# Point mutations in a nanobody against a Eubacteriales molybdopterin oxidoreductase

The starting design was a 119-residue nanobody (VHH) that could not be placed with confidence on its target, a molybdopterin oxidoreductase from Eubacteriales. The target sequence may represent one domain of that protein.

Target sequence: MDTRKLVCTVCPNSCGITVELNEKAEAVRVLGNKCPRGEAFARQEITCPVRVITSTALLRCEDGREALLPVRSSEAFALSKHARAMELLRHVTVRSPVRMGDIIIRNLLDTGVDLIASCDS

Starting nanobody: QVQLVESGGGLVQPGGSLRLSCAASGRGLSYYDMNWVRQPPGKGLEWVSGVNYNDNVNTYADSVEGRFTIIRDNDKKMVYLQMTSLKTEDTAVYYCARTESLFGLAYYEGQGTQVTVSS

Co-folded model of the target and the binder:
């Protein structure tokens, strides 16, 4: 049986968490969490999945019209960073014209991965 | 090496307008994403706005969205912050900063320019 010690940052209480692992490095037991969100946080940290983000950013046309521009990450990156990436996108306005593949944000969250336009606009 | 000099600050009444300027010397600006950050009295630095190297992506903090406009002119090596509808909460020293990513570590070197919004 292998264990990992983590600190939950989901809520202001910052609880200490211990995760027990099986032979496949899968979380089988989470101890010390004070709420269900702490358990989910701990399981995510042990499993480090990567995914491509897909979302939208505000597009402003030269005539003042606004639209939603489909955006995606250039590669998969750590799923644990996706919530922060979505929050950053709230602040982003892209001005037309835009071509598919144009870089919107370079090196998103220090991942080495870019956020790019998914279509022309 | 890029050196940045801020100017254009001053005393204005609430609801007023100012245009801040950031002049670059040395290397040009075209490689960098550019930002404005500010330091209110007695507080830490707070990000305000950014514009990417291609001049086609703008970012704004919630507190200034709709009131401030960031503008870059790479040919003149200038970045501007057009501020309107100023509030007393906008009182701060404003710094121009460069970075390689819009939300990355901002690097600033200037003295900043003081903006004071008061009746």
């Amino acid at each position: 049986m292998d264990t990992r010690k983590l600190v939950c940052t989901v809520c202001p209480n910052s609880c200490g968490i211990t995760v027990e692992l099986n032979e496949k490095a899968e979380a089988v037991r989470v101890l010390g969490n004070k709420c269900p969100r702490g358990e989910a946080f701990a399981r995510q940290e042990i499993t480090c999945p990567v995914r491509v983000i897909t979302s939208t950013a505000l597009l402003r046309c030269e005539d003042g019209r606004e639209a939603l521009l489909p955006v995606r990450s250039s590669e998969a990156f750590a799923l644990s960073k996706h919530a922060r990436a979505m929050e950053l996108l709230r602040h982003v306005t892209v001005r037309s014209p835009v071509r598919m593949g144009d870089i919107i944000i370079r090196n998103l969250l220090d991942t080495g991965v870019d956020l790019i336009a998914s279509c022309d606009s | 090496q890029v050196q940045l000099v801020e100017s254009g600050g001053g005393l204005v009444q609430p609801g007023g307008s100012l245009r801040l300027s950031c002049a670059a010397s040395g290397r040009g600006l075209s490689y960098y994403d550019m930002n404005w950050v500010r330091q209110p009295p007695g507080k830490g630095l707070e990000w305000v706005s950014g514009v990417n190297y291609n001049d086609n992506v703008n970012t704004y903090a919630d507190s200034v969205e709709g009131r401030f406009t960031i503008i870059r002119d790479n040919d003149k090596k200038m970045v501007y912050l057009q501020m309107t509808s100023l509030k007393t909460e906008d009182t701060a020293v404003y710094y121009c900063a460069r970075t390689e990513s819009l939300f990355g570590l901002a690097y600033y070197e200037g003295q900043g320019t003081q903006v004071t919004v008061s009746s």

All structures and binding outcomes described here were predicted by computation, and none was measured. Each round tested one mutation in the current lead, meaning the best design up to that point. Residues are numbered sequentially along each chain, without an antibody numbering scheme.

## Round 1: E100D

When E100D was put into the binder, predicted affinity for the target fell. The mutation kept the negative charge at this CDR3 position but shortened the side chain by one carbon. Neither version had a reliable pose, so contacts could not explain the decline.

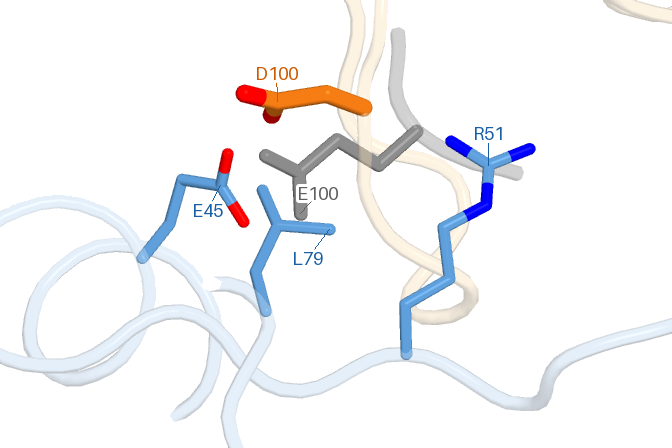
E100D near target E45, R51 and L79, with the old binder laid onto the new pose, the old side chain in gray, the new one in orange and target residues in blue. These views use one predicted model apiece and draw its polar contacts as dashes; the description keeps to bonds found in a majority of the models.

## Round 2: D55G

In the D55G variant, predicted recognition of the target was poorer than in the starting design. Glycine removed a charge from CDR2 and allowed more backbone freedom. Either change might have mattered, but the binding geometry was uncertain both before and after.

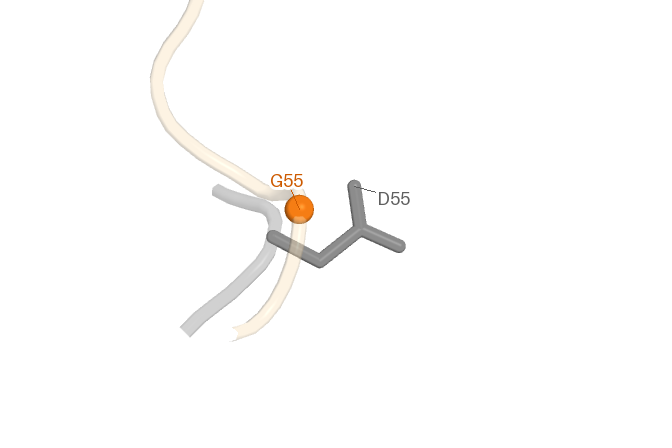
D55G, with the old binder laid onto the new pose and no target residue near enough to draw.

## Round 3: S101E

The mutation modeled in this case was S101E, and it appeared to impair binding. A small hydroxyl side chain in CDR3 became a longer, charged one. With neither design placed dependably, no particular contact could be held responsible.

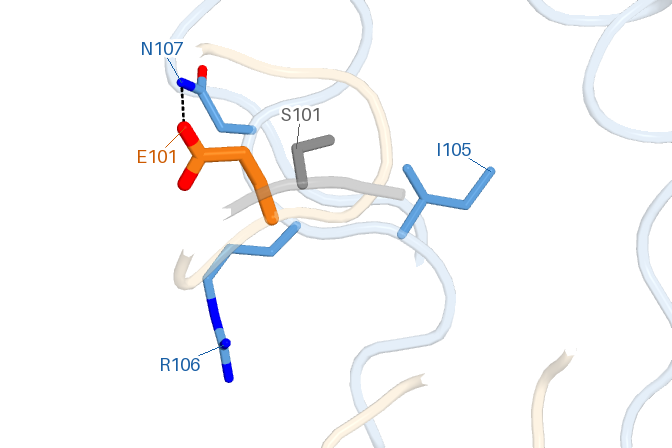
S101E beside target I105, R106 and N107.

## Round 4: F103V

Benchmarked against the current lead, the F103V variant ranked lower for predicted binding. Valine kept this CDR3 position hydrophobic but gave up the aromatic ring. This suggested that size or shape mattered, although there was no trustworthy pose to confirm it.

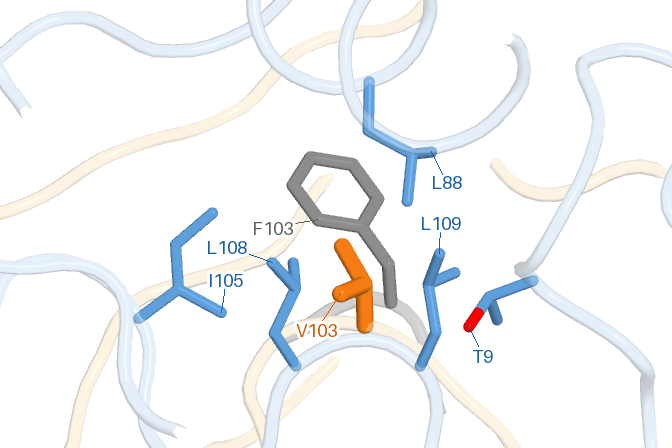
F103V among target T9, L88, I105, L108 and L109, with the old binder laid onto the new pose.

## Round 5: V57I

Predicted binding with V57I worsened. The mutation added just one carbon to a branched side chain in CDR2. Both poses were too uncertain to reveal a cause, and the starting design remained the current lead.

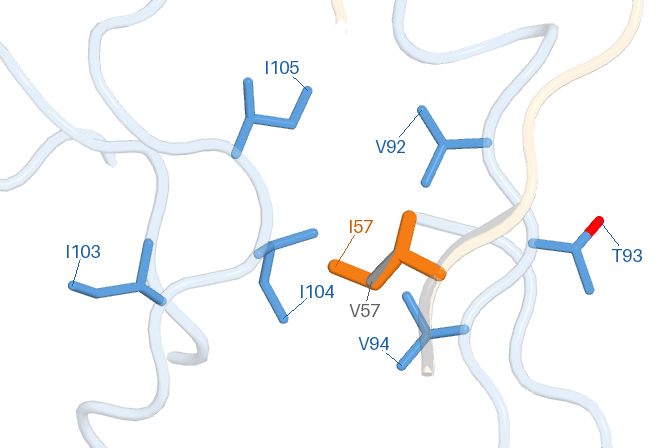
V57I near target V92, V94, I104 and I105, with the old binder laid onto the new pose.

## Round 6: N56F

When N56F was introduced, predicted affinity rose sharply. The nanobody now adopted a well-defined pose, in which F56 of CDR2 lay against target V94, D102 and I104 and formed a main-chain hydrogen bond with the backbone of target R95.

Unlike the small, polar asparagine, phenylalanine offered a broad nonpolar face to the target's valine and isoleucine. Covering this patch probably anchored the loop. N56F was carried forward.

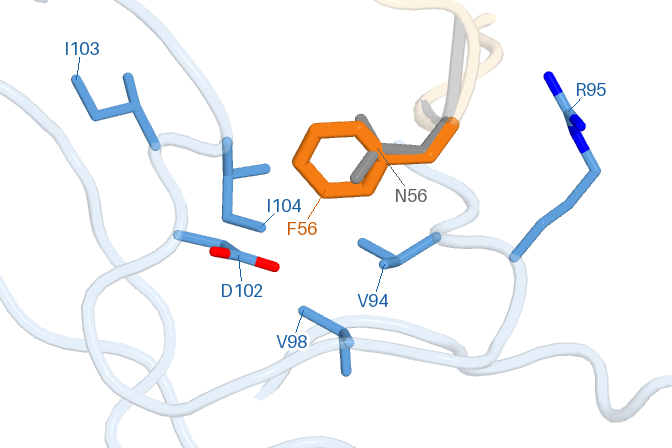
N56F among target V94, R95, V98, D102 and I104, with the old binder laid onto the new pose.

## Round 7: F103Q

In the F103Q variant, predicted recognition was far poorer than in the current lead. Binder F103 had nestled among target L88, H91, V92 and I105, with its backbone hydrogen-bonded to that of target V10. With glutamine, the pose became uncertain. Together with F103V, this suggested that the site needed a large hydrophobic group, which neither a smaller nor a polar side chain supplied.

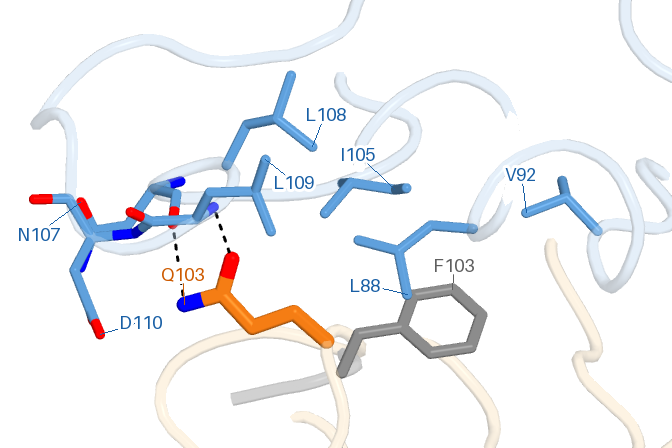
F103Q near target L88, V92, I105 and L108.

## Round 8: N58L

Modeled here was N58L, which appeared to weaken binding. Binder N58, at the end of CDR2, had made a backbone-to-backbone hydrogen bond with target T93 and another hydrogen bond to target R95. Leucine preserved the first but merely rested against the arginine. Nonpolar contact was apparently a poor substitute for a polar bond to this charged residue.

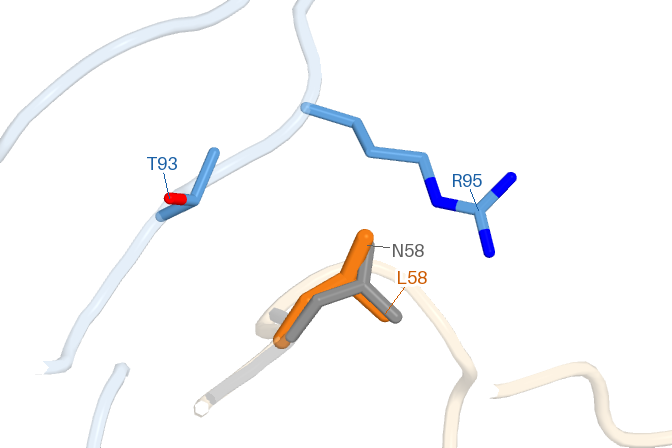
N58L beside target T93 and R95.

## Round 9: A106T

Compared with the current lead, the A106T variant ranked far lower for predicted binding. The backbone of A106 in CDR3 had been hydrogen-bonded to that of target V7, whereas the variant could not be placed reliably. Threonine branches close to the main chain and may have crowded its surroundings or altered the loop's shape.

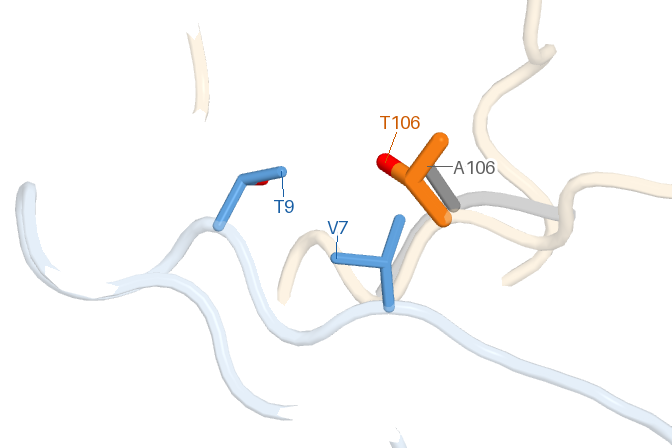
A106T near target V7 and T9, with the variant laid onto the earlier pose.

## Round 10: L102G

Predicted binding with L102G worsened greatly. L102 in CDR3 had only grazed target I104 and I105, yet no dependable pose survived its replacement. Such light contact did not readily account for so large a loss. The leucine may have supported the loop, or glycine may have made it too flexible.

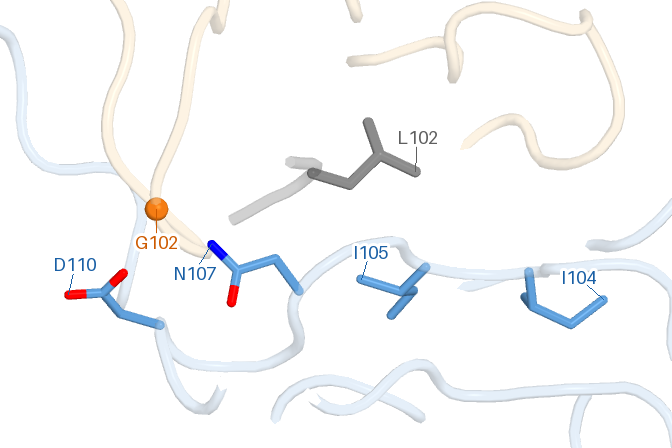
L102G near target I104, I105, N107 and D110, overlaid on the earlier pose.

## Round 11: L102H

When L102H was put into the binder, predicted affinity fell steeply. The leucine's glancing contacts with target I104 and I105 again gave way to an uncertain pose. Because histidine retained bulk, glycine's flexibility could not explain both results. A need for an aliphatic side chain beside the two isoleucines fitted them better.

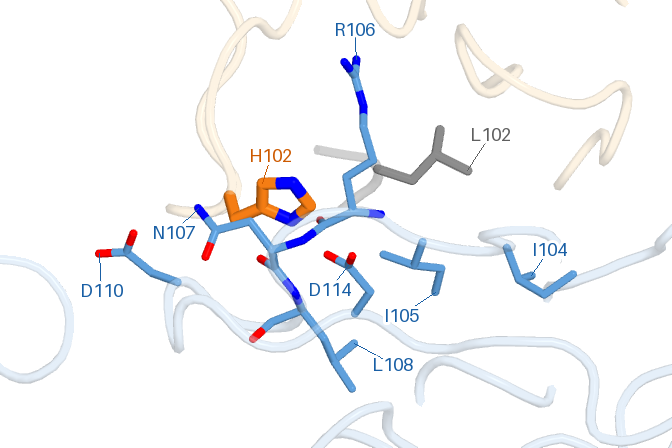
L102H near target I104, I105, R106 and N107, overlaid on the earlier pose.

## Round 12: Y107W

In the Y107W variant, computed recognition of the target was much poorer than in the current lead. Y107, late in CDR3, had brushed target R4 and K5, and the tryptophan variant had no settled placement. The larger ring may have been hard to accommodate, but these sparse contacts left the cause unclear.

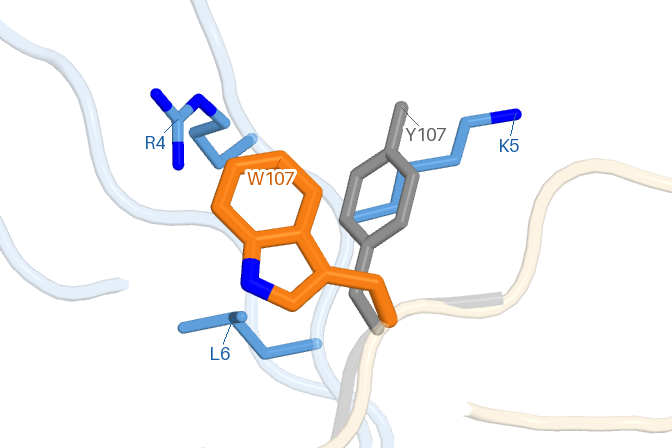
Y107W near target R4, K5 and L6, overlaid on the earlier pose.

## Round 13: V57W

This round modeled V57W, which appeared to impair binding severely. Binder V57 had sat against target I104, and with tryptophan the complex was no longer well defined. Since isoleucine had also been unfavorable in the starting design, the position probably had little room for anything larger than valine.

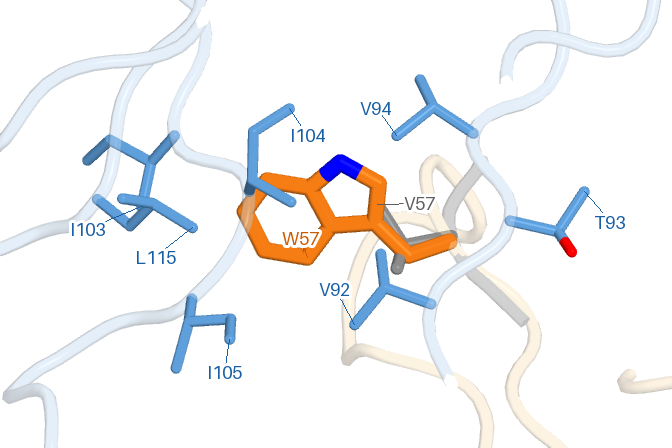
V57W among target V92, V94, I104, I105 and L115, overlaid on the earlier pose.

## Round 14: Y107D

Benchmarked against the current lead, the Y107D variant ranked higher for predicted binding. Tyrosine had made marginal contact with target R4 and K5, while aspartate had no persistent partner. Elsewhere, binder V37 and L45 lost their packing against target V7, as did binder W47 against target T9.

The contacts therefore did not explain the gain. A small, acidic residue may have suited the basic neighborhood better than tyrosine or the bulkier tryptophan. Y107D joined N56F in the current lead.

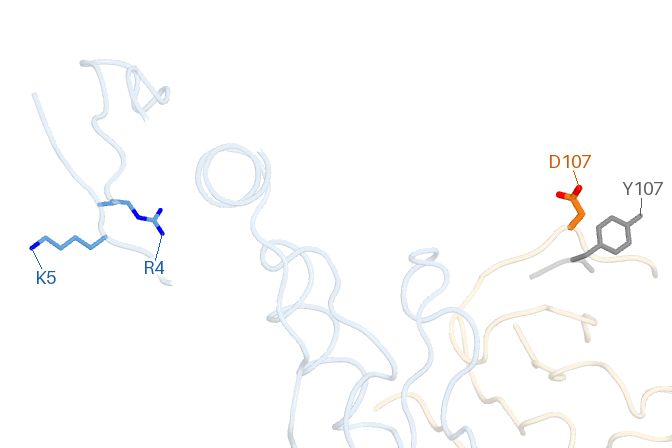
Y107D near target R4 and K5.

## Round 15: Y31K

Predicted binding with Y31K held at about the same level. Both tyrosine and lysine at this CDR1 position made a backbone hydrogen bond to target R106. An interaction through the main chain would plausibly tolerate a different side chain. The mutation was not carried forward.

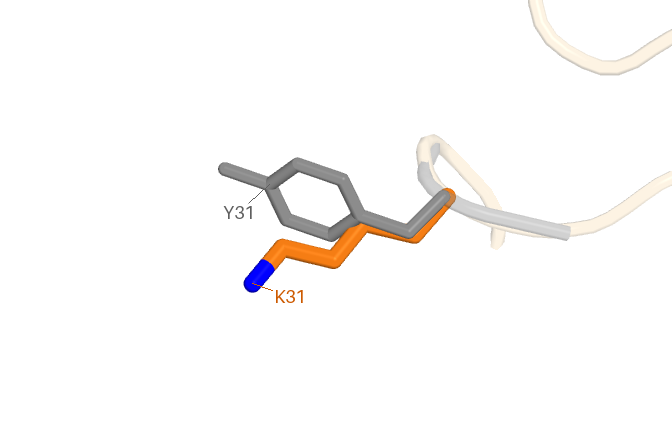
Y31K, with no target residue near enough to draw.

## Round 16: D55Y

When D55Y was introduced, predicted affinity dropped sharply. D55 in CDR2 had engaged target R95 through both a salt bridge and a backbone hydrogen bond, and the variant lacked a reliable pose. Tyrosine and the earlier glycine differed greatly in size but both removed the negative charge, which pointed to the salt bridge as the important feature.

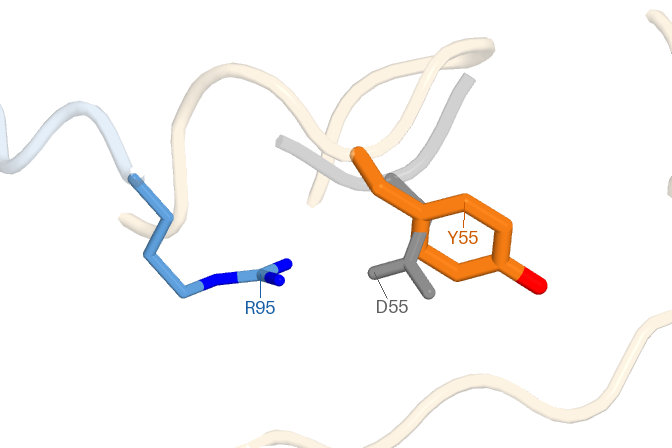
D55Y beside target R95, overlaid on the earlier pose.

## Round 17: N58L

In the N58L variant, now made with Y107D present, predicted recognition was poorer than in the current lead. As before, the main-chain bond with target T93 persisted, while the hydrogen bond to target R95 was replaced by simple packing. The same result in two backgrounds supported a preference for a polar partner here.

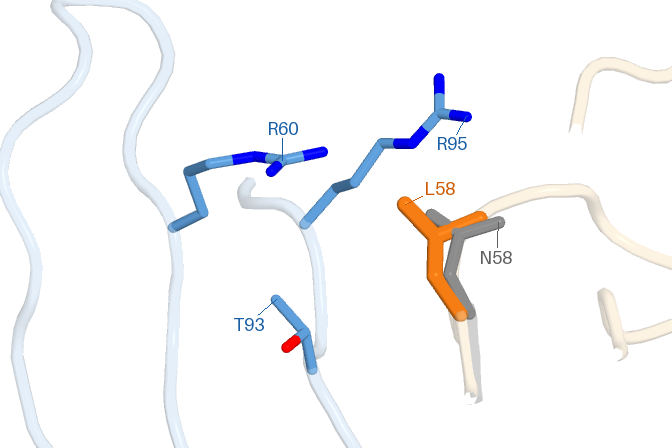
N58L near target R60, T93 and R95.

## Round 18: N52Y

The mutation modeled here was N52Y, and it appeared to weaken binding greatly. N52 in CDR2 had made only slight contact with target I103 and I104, and the variant could not be positioned with confidence. Slight contact need not imply spare room, and the ring may have crowded the interface or distorted the loop carrying binder F56.

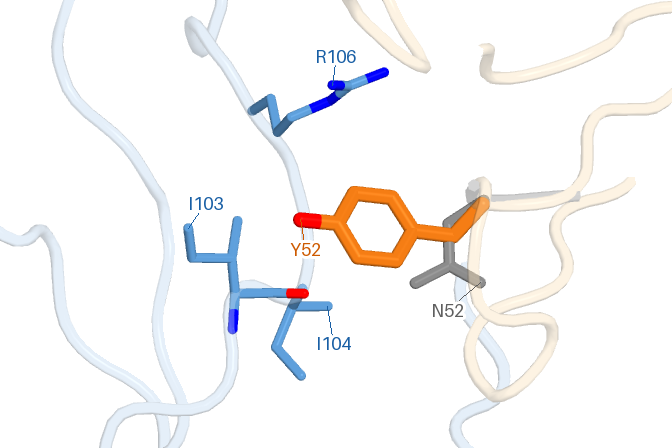
N52Y near target I103, I104 and R106, overlaid on the earlier pose.

## Round 19: G104A

Set against the current lead, the G104A variant ranked higher for predicted binding. Neither residue at this CDR3 position contacted the target consistently, but binder S101 gained a hydrogen bond to the backbone of target N107. Alanine allows fewer backbone conformations than glycine and may have steadied the loop in a shape that favored this bond. G104A was carried forward.

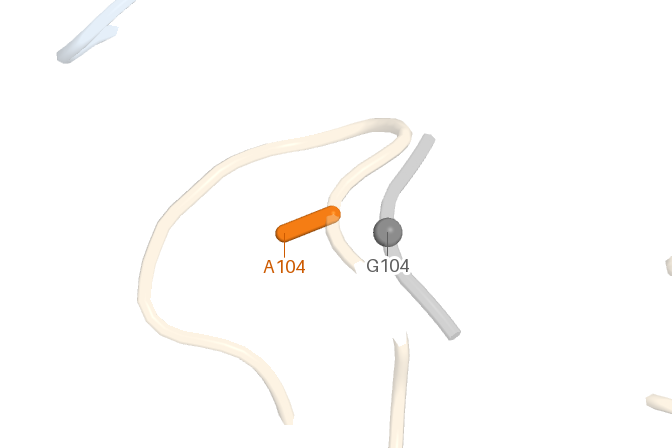
G104A, with no target residue near enough to draw.

## The N56F, G104A and Y107D design

The best design overall combined N56F, G104A and Y107D. It ranked far above the starting nanobody for predicted binding, and its interface was modeled with confidence.

Final nanobody: QVQLVESGGGLVQPGGSLRLSCAASGRGLSYYDMNWVRQPPGKGLEWVSGVNYNDFVNTYADSVEGRFTIIRDNDKKMVYLQMTSLKTEDTAVYYCARTESLFALADYEGQGTQVTVSS

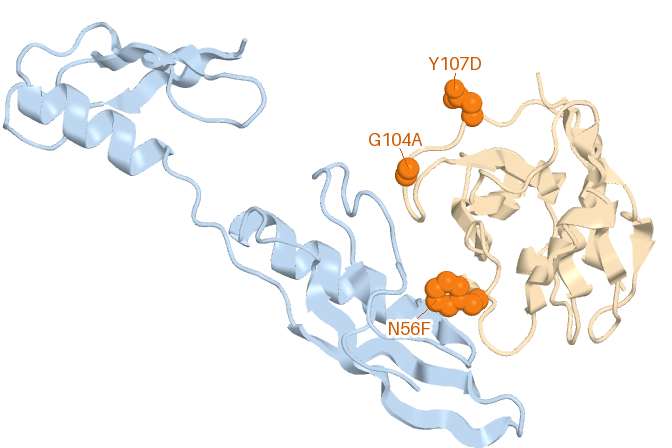
The whole final complex, with the target in pale blue, the binder in pale orange and the side chains that differ from the start as orange spheres.

## What this target wants from a binder

The predictions favored two aromatic anchors on a target surface running from L88 to N107. Binder F56, the source of the largest gain, covered target V94, V98, D102 and I104. Binder F103 lay against target L88, H91, V92 and I105. Each had an aliphatic neighbor that was best left in place, with binder V57 against target I104 and binder L102 against target I105.

Polar contacts surrounded these anchors. The backbones of binder F56, N58 and Y60 paired with those of target R95, T93 and H91, respectively. Target R95 was best served by an acidic residue at binder position 55 and a hydrogen-bonding one at 58. Binder D33 and D62 formed salt bridges with target R106 and R90, respectively, although neither was varied. Binder Y31, E100 and S101 also hydrogen-bonded to target R106, and glutamate at 100 and serine at 101 were preferred to the alternatives tried.

Away from steady contact, the predictions favored alanine at binder positions 104 and 106 and aspartate at 107, while position 31, bonding through its backbone, tolerated lysine. They argued against adding bulk at binder positions 52, 57, 106 or 107, placing smaller or polar side chains at 102 or 103, and removing either polar partner of target R95.